# Nanobody substitutions against an Actinomycetota SCP2 domain-containing protein

This site on an SCP2 domain-containing protein from Actinomycetota posed a mixed chemical problem. Its strands and loops presented acidic side chains, an arginine and exposed backbone alongside nonpolar leucine and proline. A nanobody had to cover the nonpolar patches while replacing the water around the polar groups with suitable partners. All structures and binding outcomes here came from computation, not experiment.

Target sequence: MSNPDSRTAVETALKHLLEQVPALKPLKLIAAAEVHGGRDTQLVRIEMPGPKVTKELAPDARVTLDIRRDVLNDLVDADIQSWVRAWNTGRFKATGVDQYLKLIGQVVGKTAERARQHQGAKYKH

Starting nanobody: QVQLVESGGGLVQAGGSLRLSCAASGFSVRNYLMAWYRQAPGKEREWVAAIAATSGRTKYADSVKGRFTISRDNAKNTVYLQMNSLKPEDTAVYYCYVLYNGDYWGQGTQVTVSA

Numbering runs sequentially along each chain rather than following an antibody scheme. Residues belong to the nanobody unless identified as the target's. Each round was built on, and compared with, the best design so far.

## Round 1: A53P

Ala53 in CDR2 made a backbone hydrogen bond to target Glu34. Modelled in the complex, A53P appeared to bind more strongly and was carried forward. Proline, lacking a backbone NH, lost that bond and only grazed target Glu34 and Thr64, while Tyr32 gained contact with target Thr95. The ring may have stiffened the loop in a useful shape.

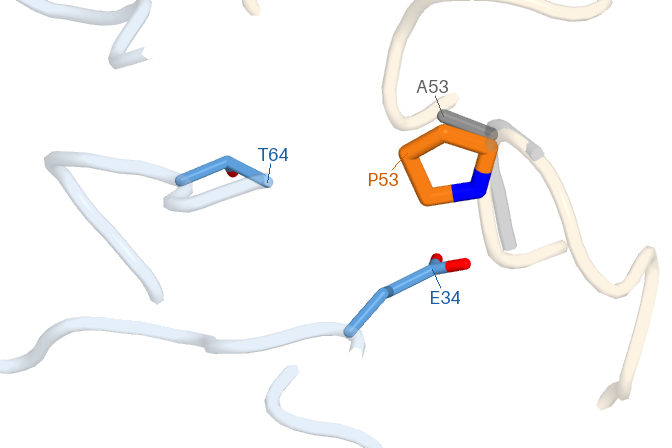
A53P near target Glu34 and Thr64, with the old side chain gray, the new one orange and target residues blue. Here and below, any dashes link polar atoms that lie close in one sampled model; only those that persist from model to model count as bonds in the text.

## Round 2: L99F

Leu99 in CDR3 packed against target Arg62. The predicted outcome of L99F was a large loss of affinity. No reliable pose emerged, so any explanation was tentative, but the rigid ring may have been too bulky here.

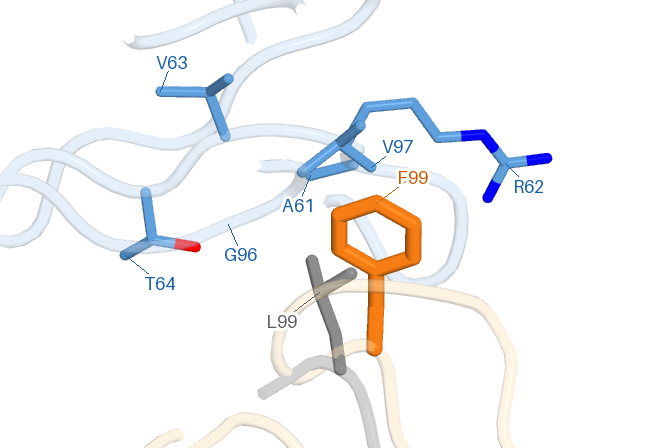
L99F with target Arg62, Thr64, Gly96 and their neighbours.

## Round 3: I51V

Ile51 in CDR2 only brushed target Leu57. Following I51V, predicted binding was reduced. Valine kept that faint contact, but Thr54 and Ser55 lost their backbone hydrogen bonds to target Glu34, suggesting that the larger isoleucine supported the loop.

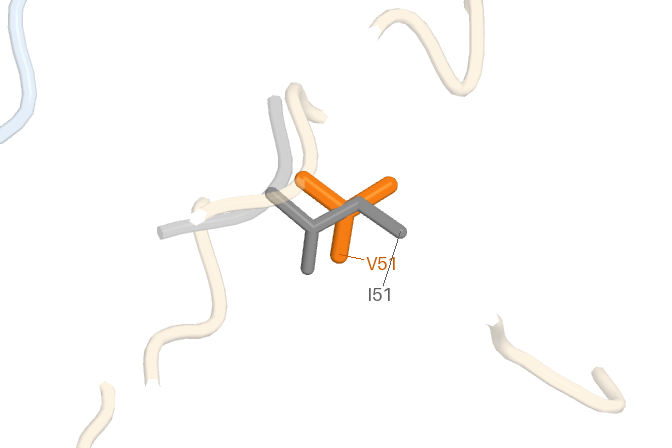
Close-up of I51V, with no target residue near enough to draw.

## Round 4: D103G

Asp103 in CDR3 formed a salt bridge with target Arg62. The D103G variant was expected to bind far less tightly than the best design so far. Its placement on the target was uncertain. Glycine removed the charge partner for the arginine and may also have loosened the loop.

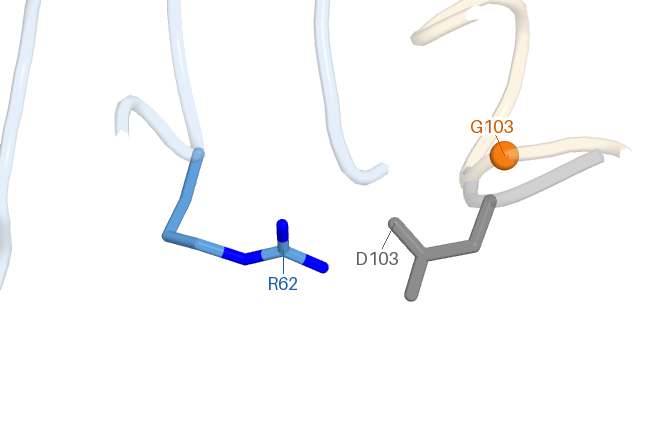
D103G laid onto the earlier design's pose, with target Arg62.

## Round 5: D103N

D103N replaced the same partner of target Arg62 with a neutral amide of similar size. In the model, this variant seemed a much weaker binder. It too lacked a reliable pose. Since asparagine roughly preserved the shape, both results pointed to the negative charge as the important feature.

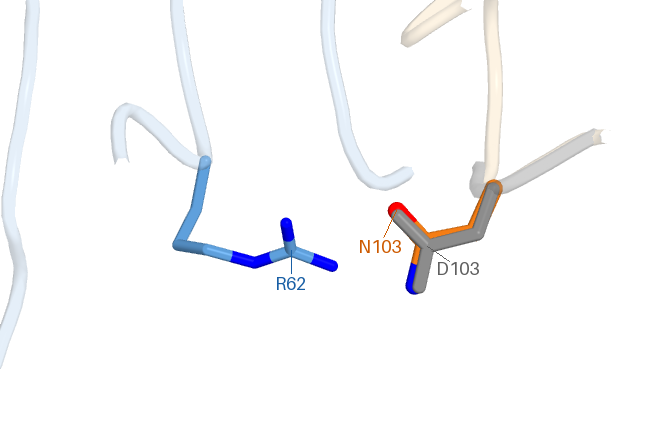
D103N superimposed on the earlier design's pose, beside target Arg62.

## Round 6: Y32A

Tyr32 in CDR1 rested against target Thr95. For Y32A, the prediction was a loss of affinity. Alanine made no lasting target contact, and Asn101 stopped packing against target Asp98. A methyl group was probably too short to replace the ring.

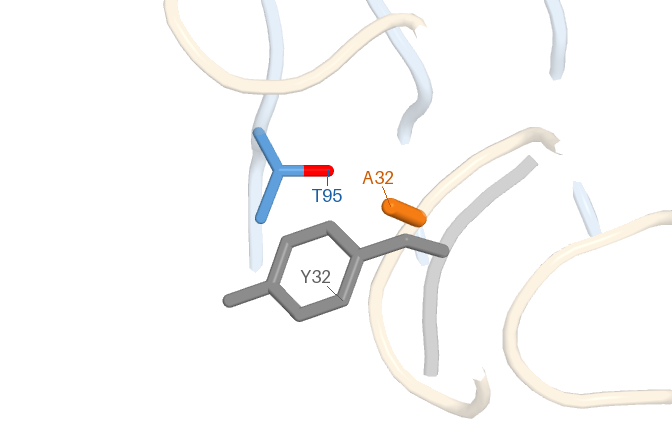
Y32A beside target Thr95.

## Round 7: S55I

Ser55 in CDR2 made a backbone hydrogen bond to target Glu34 and lay against target Thr41. After S55I, computed binding was weaker. Isoleucine kept the packing but lost the bond, and Thr54 lost its hydrogen bonds to target Glu34 and Asp66. A branched, nonpolar side chain seemed to disturb this polar turn.

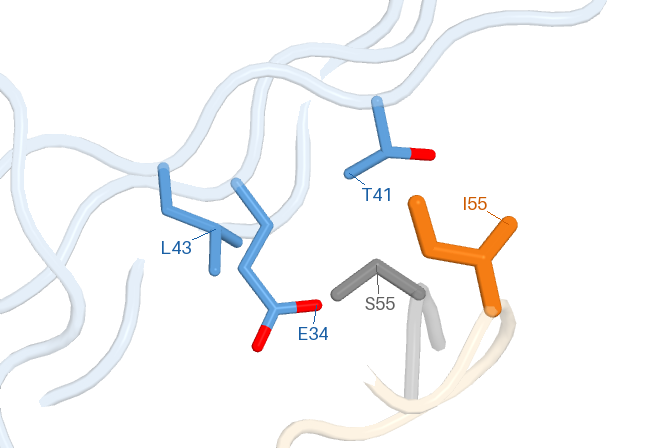
S55I among target Glu34, Thr41 and Leu43.

## Round 8: R57K

Arg57 in CDR2 formed a salt bridge with target Asp40, hydrogen-bonded to the backbone of target Thr41 and packed against target Leu43. R57K was predicted to bind more tightly and joined A53P in the best design so far. Lysine retained the hydrogen bond and packing, although this model lacked the salt bridge. The contacts did not explain the gain.

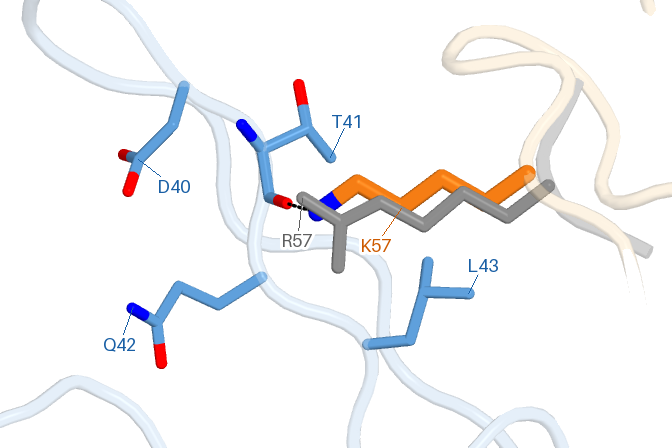
R57K with target Asp40, Thr41, Gln42 and Leu43.

## Round 9: Y100R

Tyr100 in CDR3 shared a backbone-to-backbone hydrogen bond with target Gly96. The modelled Y100R variant appeared to bind far more weakly. Arginine lost that bond and only skimmed target Gly96 and Val97, while Ser55 lost its backbone bond to target Glu34. Arginine in particular may have shifted the main chain out of position.

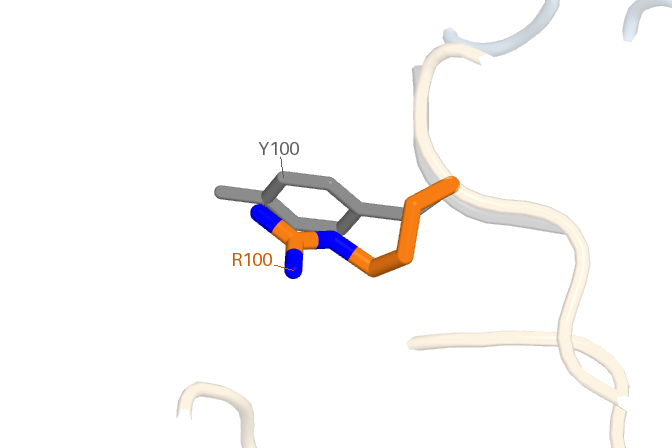
Close-up of Y100R, with no target residue in drawing range.

## Round 10: T58I

Thr58 in CDR2 made only glancing contact with target Leu57. The computed result of T58I was a steep drop in affinity. Isoleucine had no steady target contact, and neighbouring Lys59 lost both its hydrogen bond to the target Leu57 backbone and its packing on target Pro59. Threonine may have helped position that lysine.

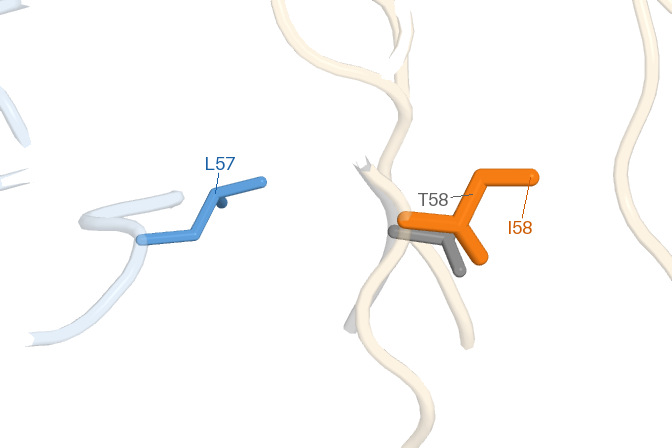
T58I next to target Leu57.

## Round 11: Y97W

Tyr97, at the base of CDR3, lightly touched target Arg62. Following Y97W, predicted binding was enhanced, and the substitution was kept alongside A53P/R57K. Tryptophan only grazed target Pro59 and Arg62, but Leu33 gained packing on target Thr64 as Pro53 lost packing on target Glu34. The larger ring may have helped indirectly by adjusting how the loops sat.

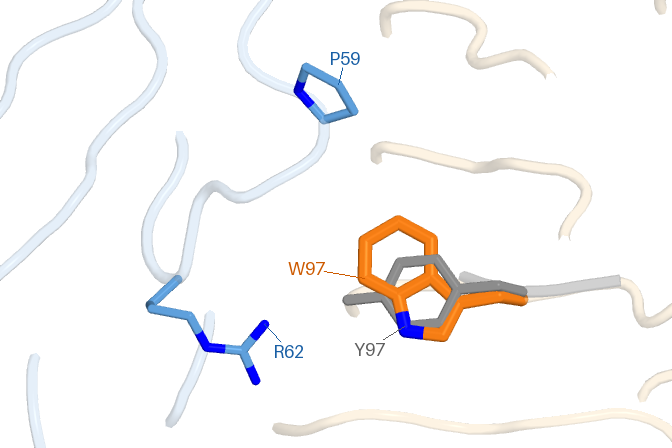
Y97W near target Pro59 and Arg62.

## Round 12: L33I

Leu33 in CDR1 packed against target Pro59 and Thr64. The L33I variant was expected to bind much less tightly. Isoleucine merely brushed target Leu57, Ala58 and Pro59, and both Leu99 packing and the Tyr100 backbone bond at target Gly96 disappeared. New contacts from Ala50 and Pro53 did not compensate. Branching closer to the backbone probably spoiled the fit.

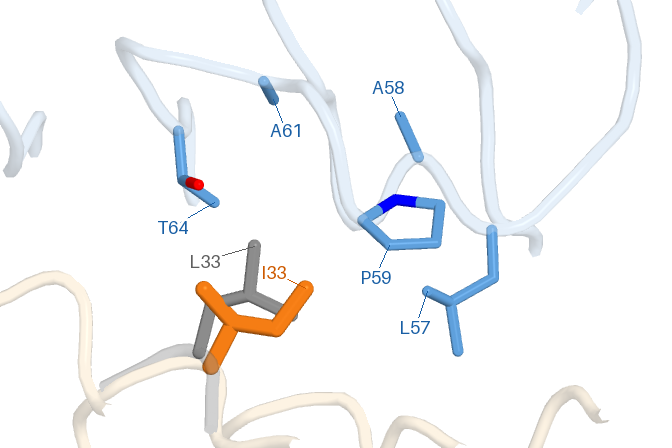
L33I with target Leu57, Ala58, Pro59, Ala61 and Thr64.

## Round 13: S55N

By this stage, Ser55 hydrogen-bonded to target Glu34 through both backbone and side chain, and still touched target Thr41. Modelled with the target, S55N looked a far weaker binder. Asparagine kept the packing but neither bond, and Leu33 lost contact with target Thr64. Polarity alone was apparently insufficient without serine's geometry.

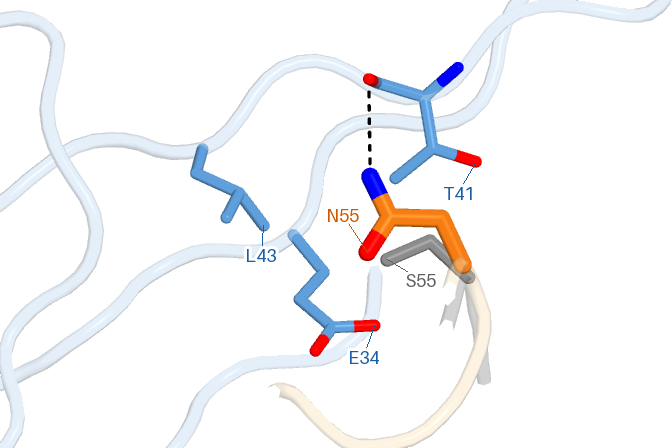
S55N beside target Glu34, Thr41 and Leu43.

## Round 14: S55G

S55G removed the serine side chain that met target Glu34 and Thr41. The predicted outcome was a large loss of affinity. Glycine held no steady contact. The Thr54 hydrogen bond to target Asp66 also vanished, as did a salt bridge that Lys57 had by then formed with target Asp40. All three replacements suggested that serine's compact hydroxyl helped organize this turn.

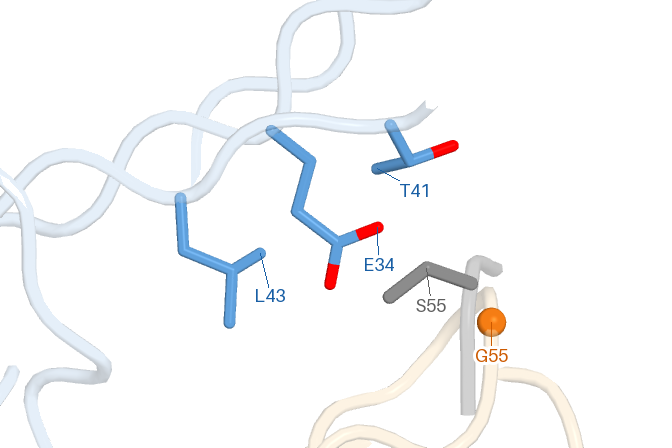
S55G with target Glu34, Thr41 and Leu43.

## Round 15: Y100K

Y100K replaced the tyrosine whose backbone paired with target Gly96. Afterwards, predicted binding was essentially unaltered, and tyrosine was retained. Lysine preserved the backbone bond, although Leu33, Leu99 and Asn101 each lost a packing contact. Compared with Y100R, this suggested that the main-chain pairing mattered more than the ring, and that positive charge itself was tolerated.

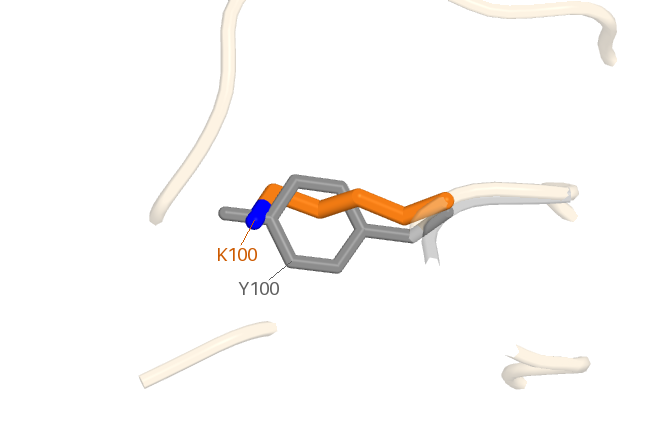
Close-up of Y100K, with no target residue close enough to show.

## Round 16: Y32I

Y32I exchanged the ring lying on target Thr95 for a branched aliphatic group. The variant was expected to bind less tightly than the best design so far. Isoleucine made no persistent contact, and Thr54 lost its interactions with target His36 and Asp66, though Pro53 gained packing. Like alanine, isoleucine apparently lacked tyrosine's reach.

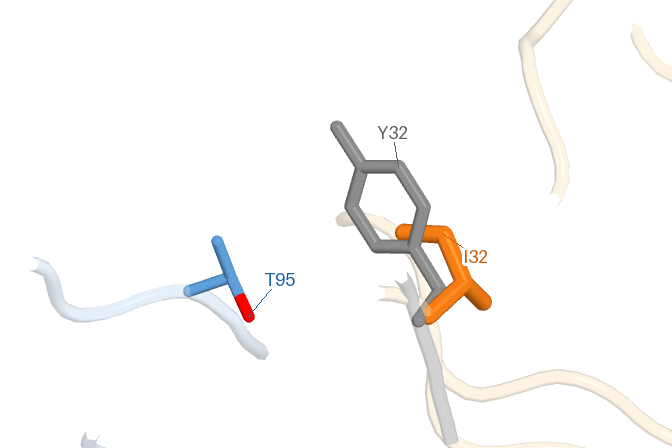
Y32I near target Thr95.

## Round 17: A50Y

Ala50 in CDR2 sat at the edge of contact with target Leu57 and Pro59. In the model, A50Y seemed a much weaker binder. Tyrosine packed against both, but Leu33 lost target Pro59, and Ala52 lost target Leu43 and Leu57. The ring probably crowded out its neighbours.

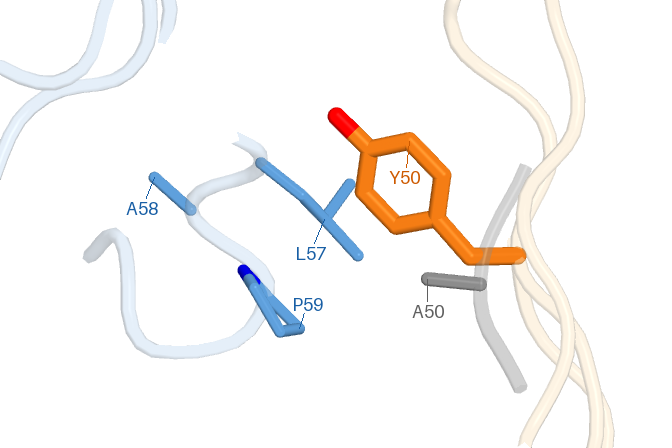
A50Y with target Leu57, Ala58 and Pro59.

## Best design and what the predictions favored

The overall best design was A53P/R57K/Y97W, with a confidently modelled interface and far stronger predicted binding than the starting nanobody.

Final sequence: QVQLVESGGGLVQAGGSLRLSCAASGFSVRNYLMAWYRQAPGKEREWVAAIAPTSGKTKYADSVKGRFTISRDNAKNTVYLQMNSLKPEDTAVYYCWVLYNGDYWGQGTQVTVSA

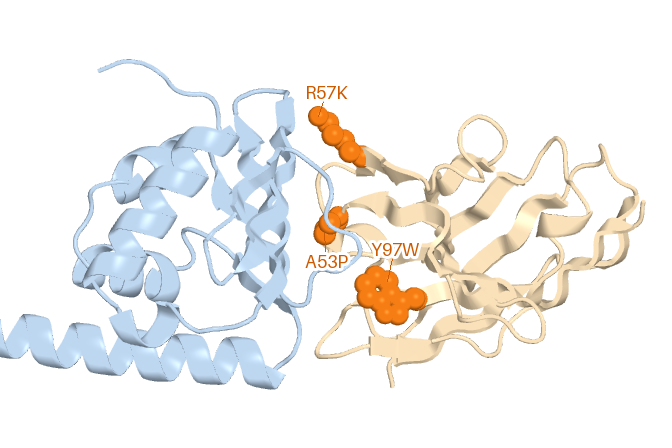
The final complex, with the target pale blue, the nanobody pale orange and the substituted side chains as orange spheres.

The predictions favored small hydroxyl residues, Thr54 and Ser55, facing target Glu34, with Thr54 also bonding to target Asp66. They favored complementary charges: Asp103 opposite target Arg62, Lys57 opposite target Asp40 and Lys59 opposite target Glu56. Backbone bonds from Tyr100 and Asn101 secured CDR3 to target Gly96 and Asp98. Positions 54, 59 and 101 were never varied, so their roles rested on modelled contacts alone.

Nonpolar contacts depended on shape. Leu33 and framework Trp47 covered target Pro59, Ala52 met target Leu43 and Leu57, Leu99 lay against target Arg62 and Gly96, and Tyr32 reached target Thr95. Pro53, Trp97, Ile51 and Thr58 were preferred despite little direct contact, probably as structural support.

The predictions argued against neutralizing Asp103, replacing Ser55, shortening Tyr32, putting aromatic bulk at 50 or 99, placing isoleucine at 33 or 58, and using arginine at 100.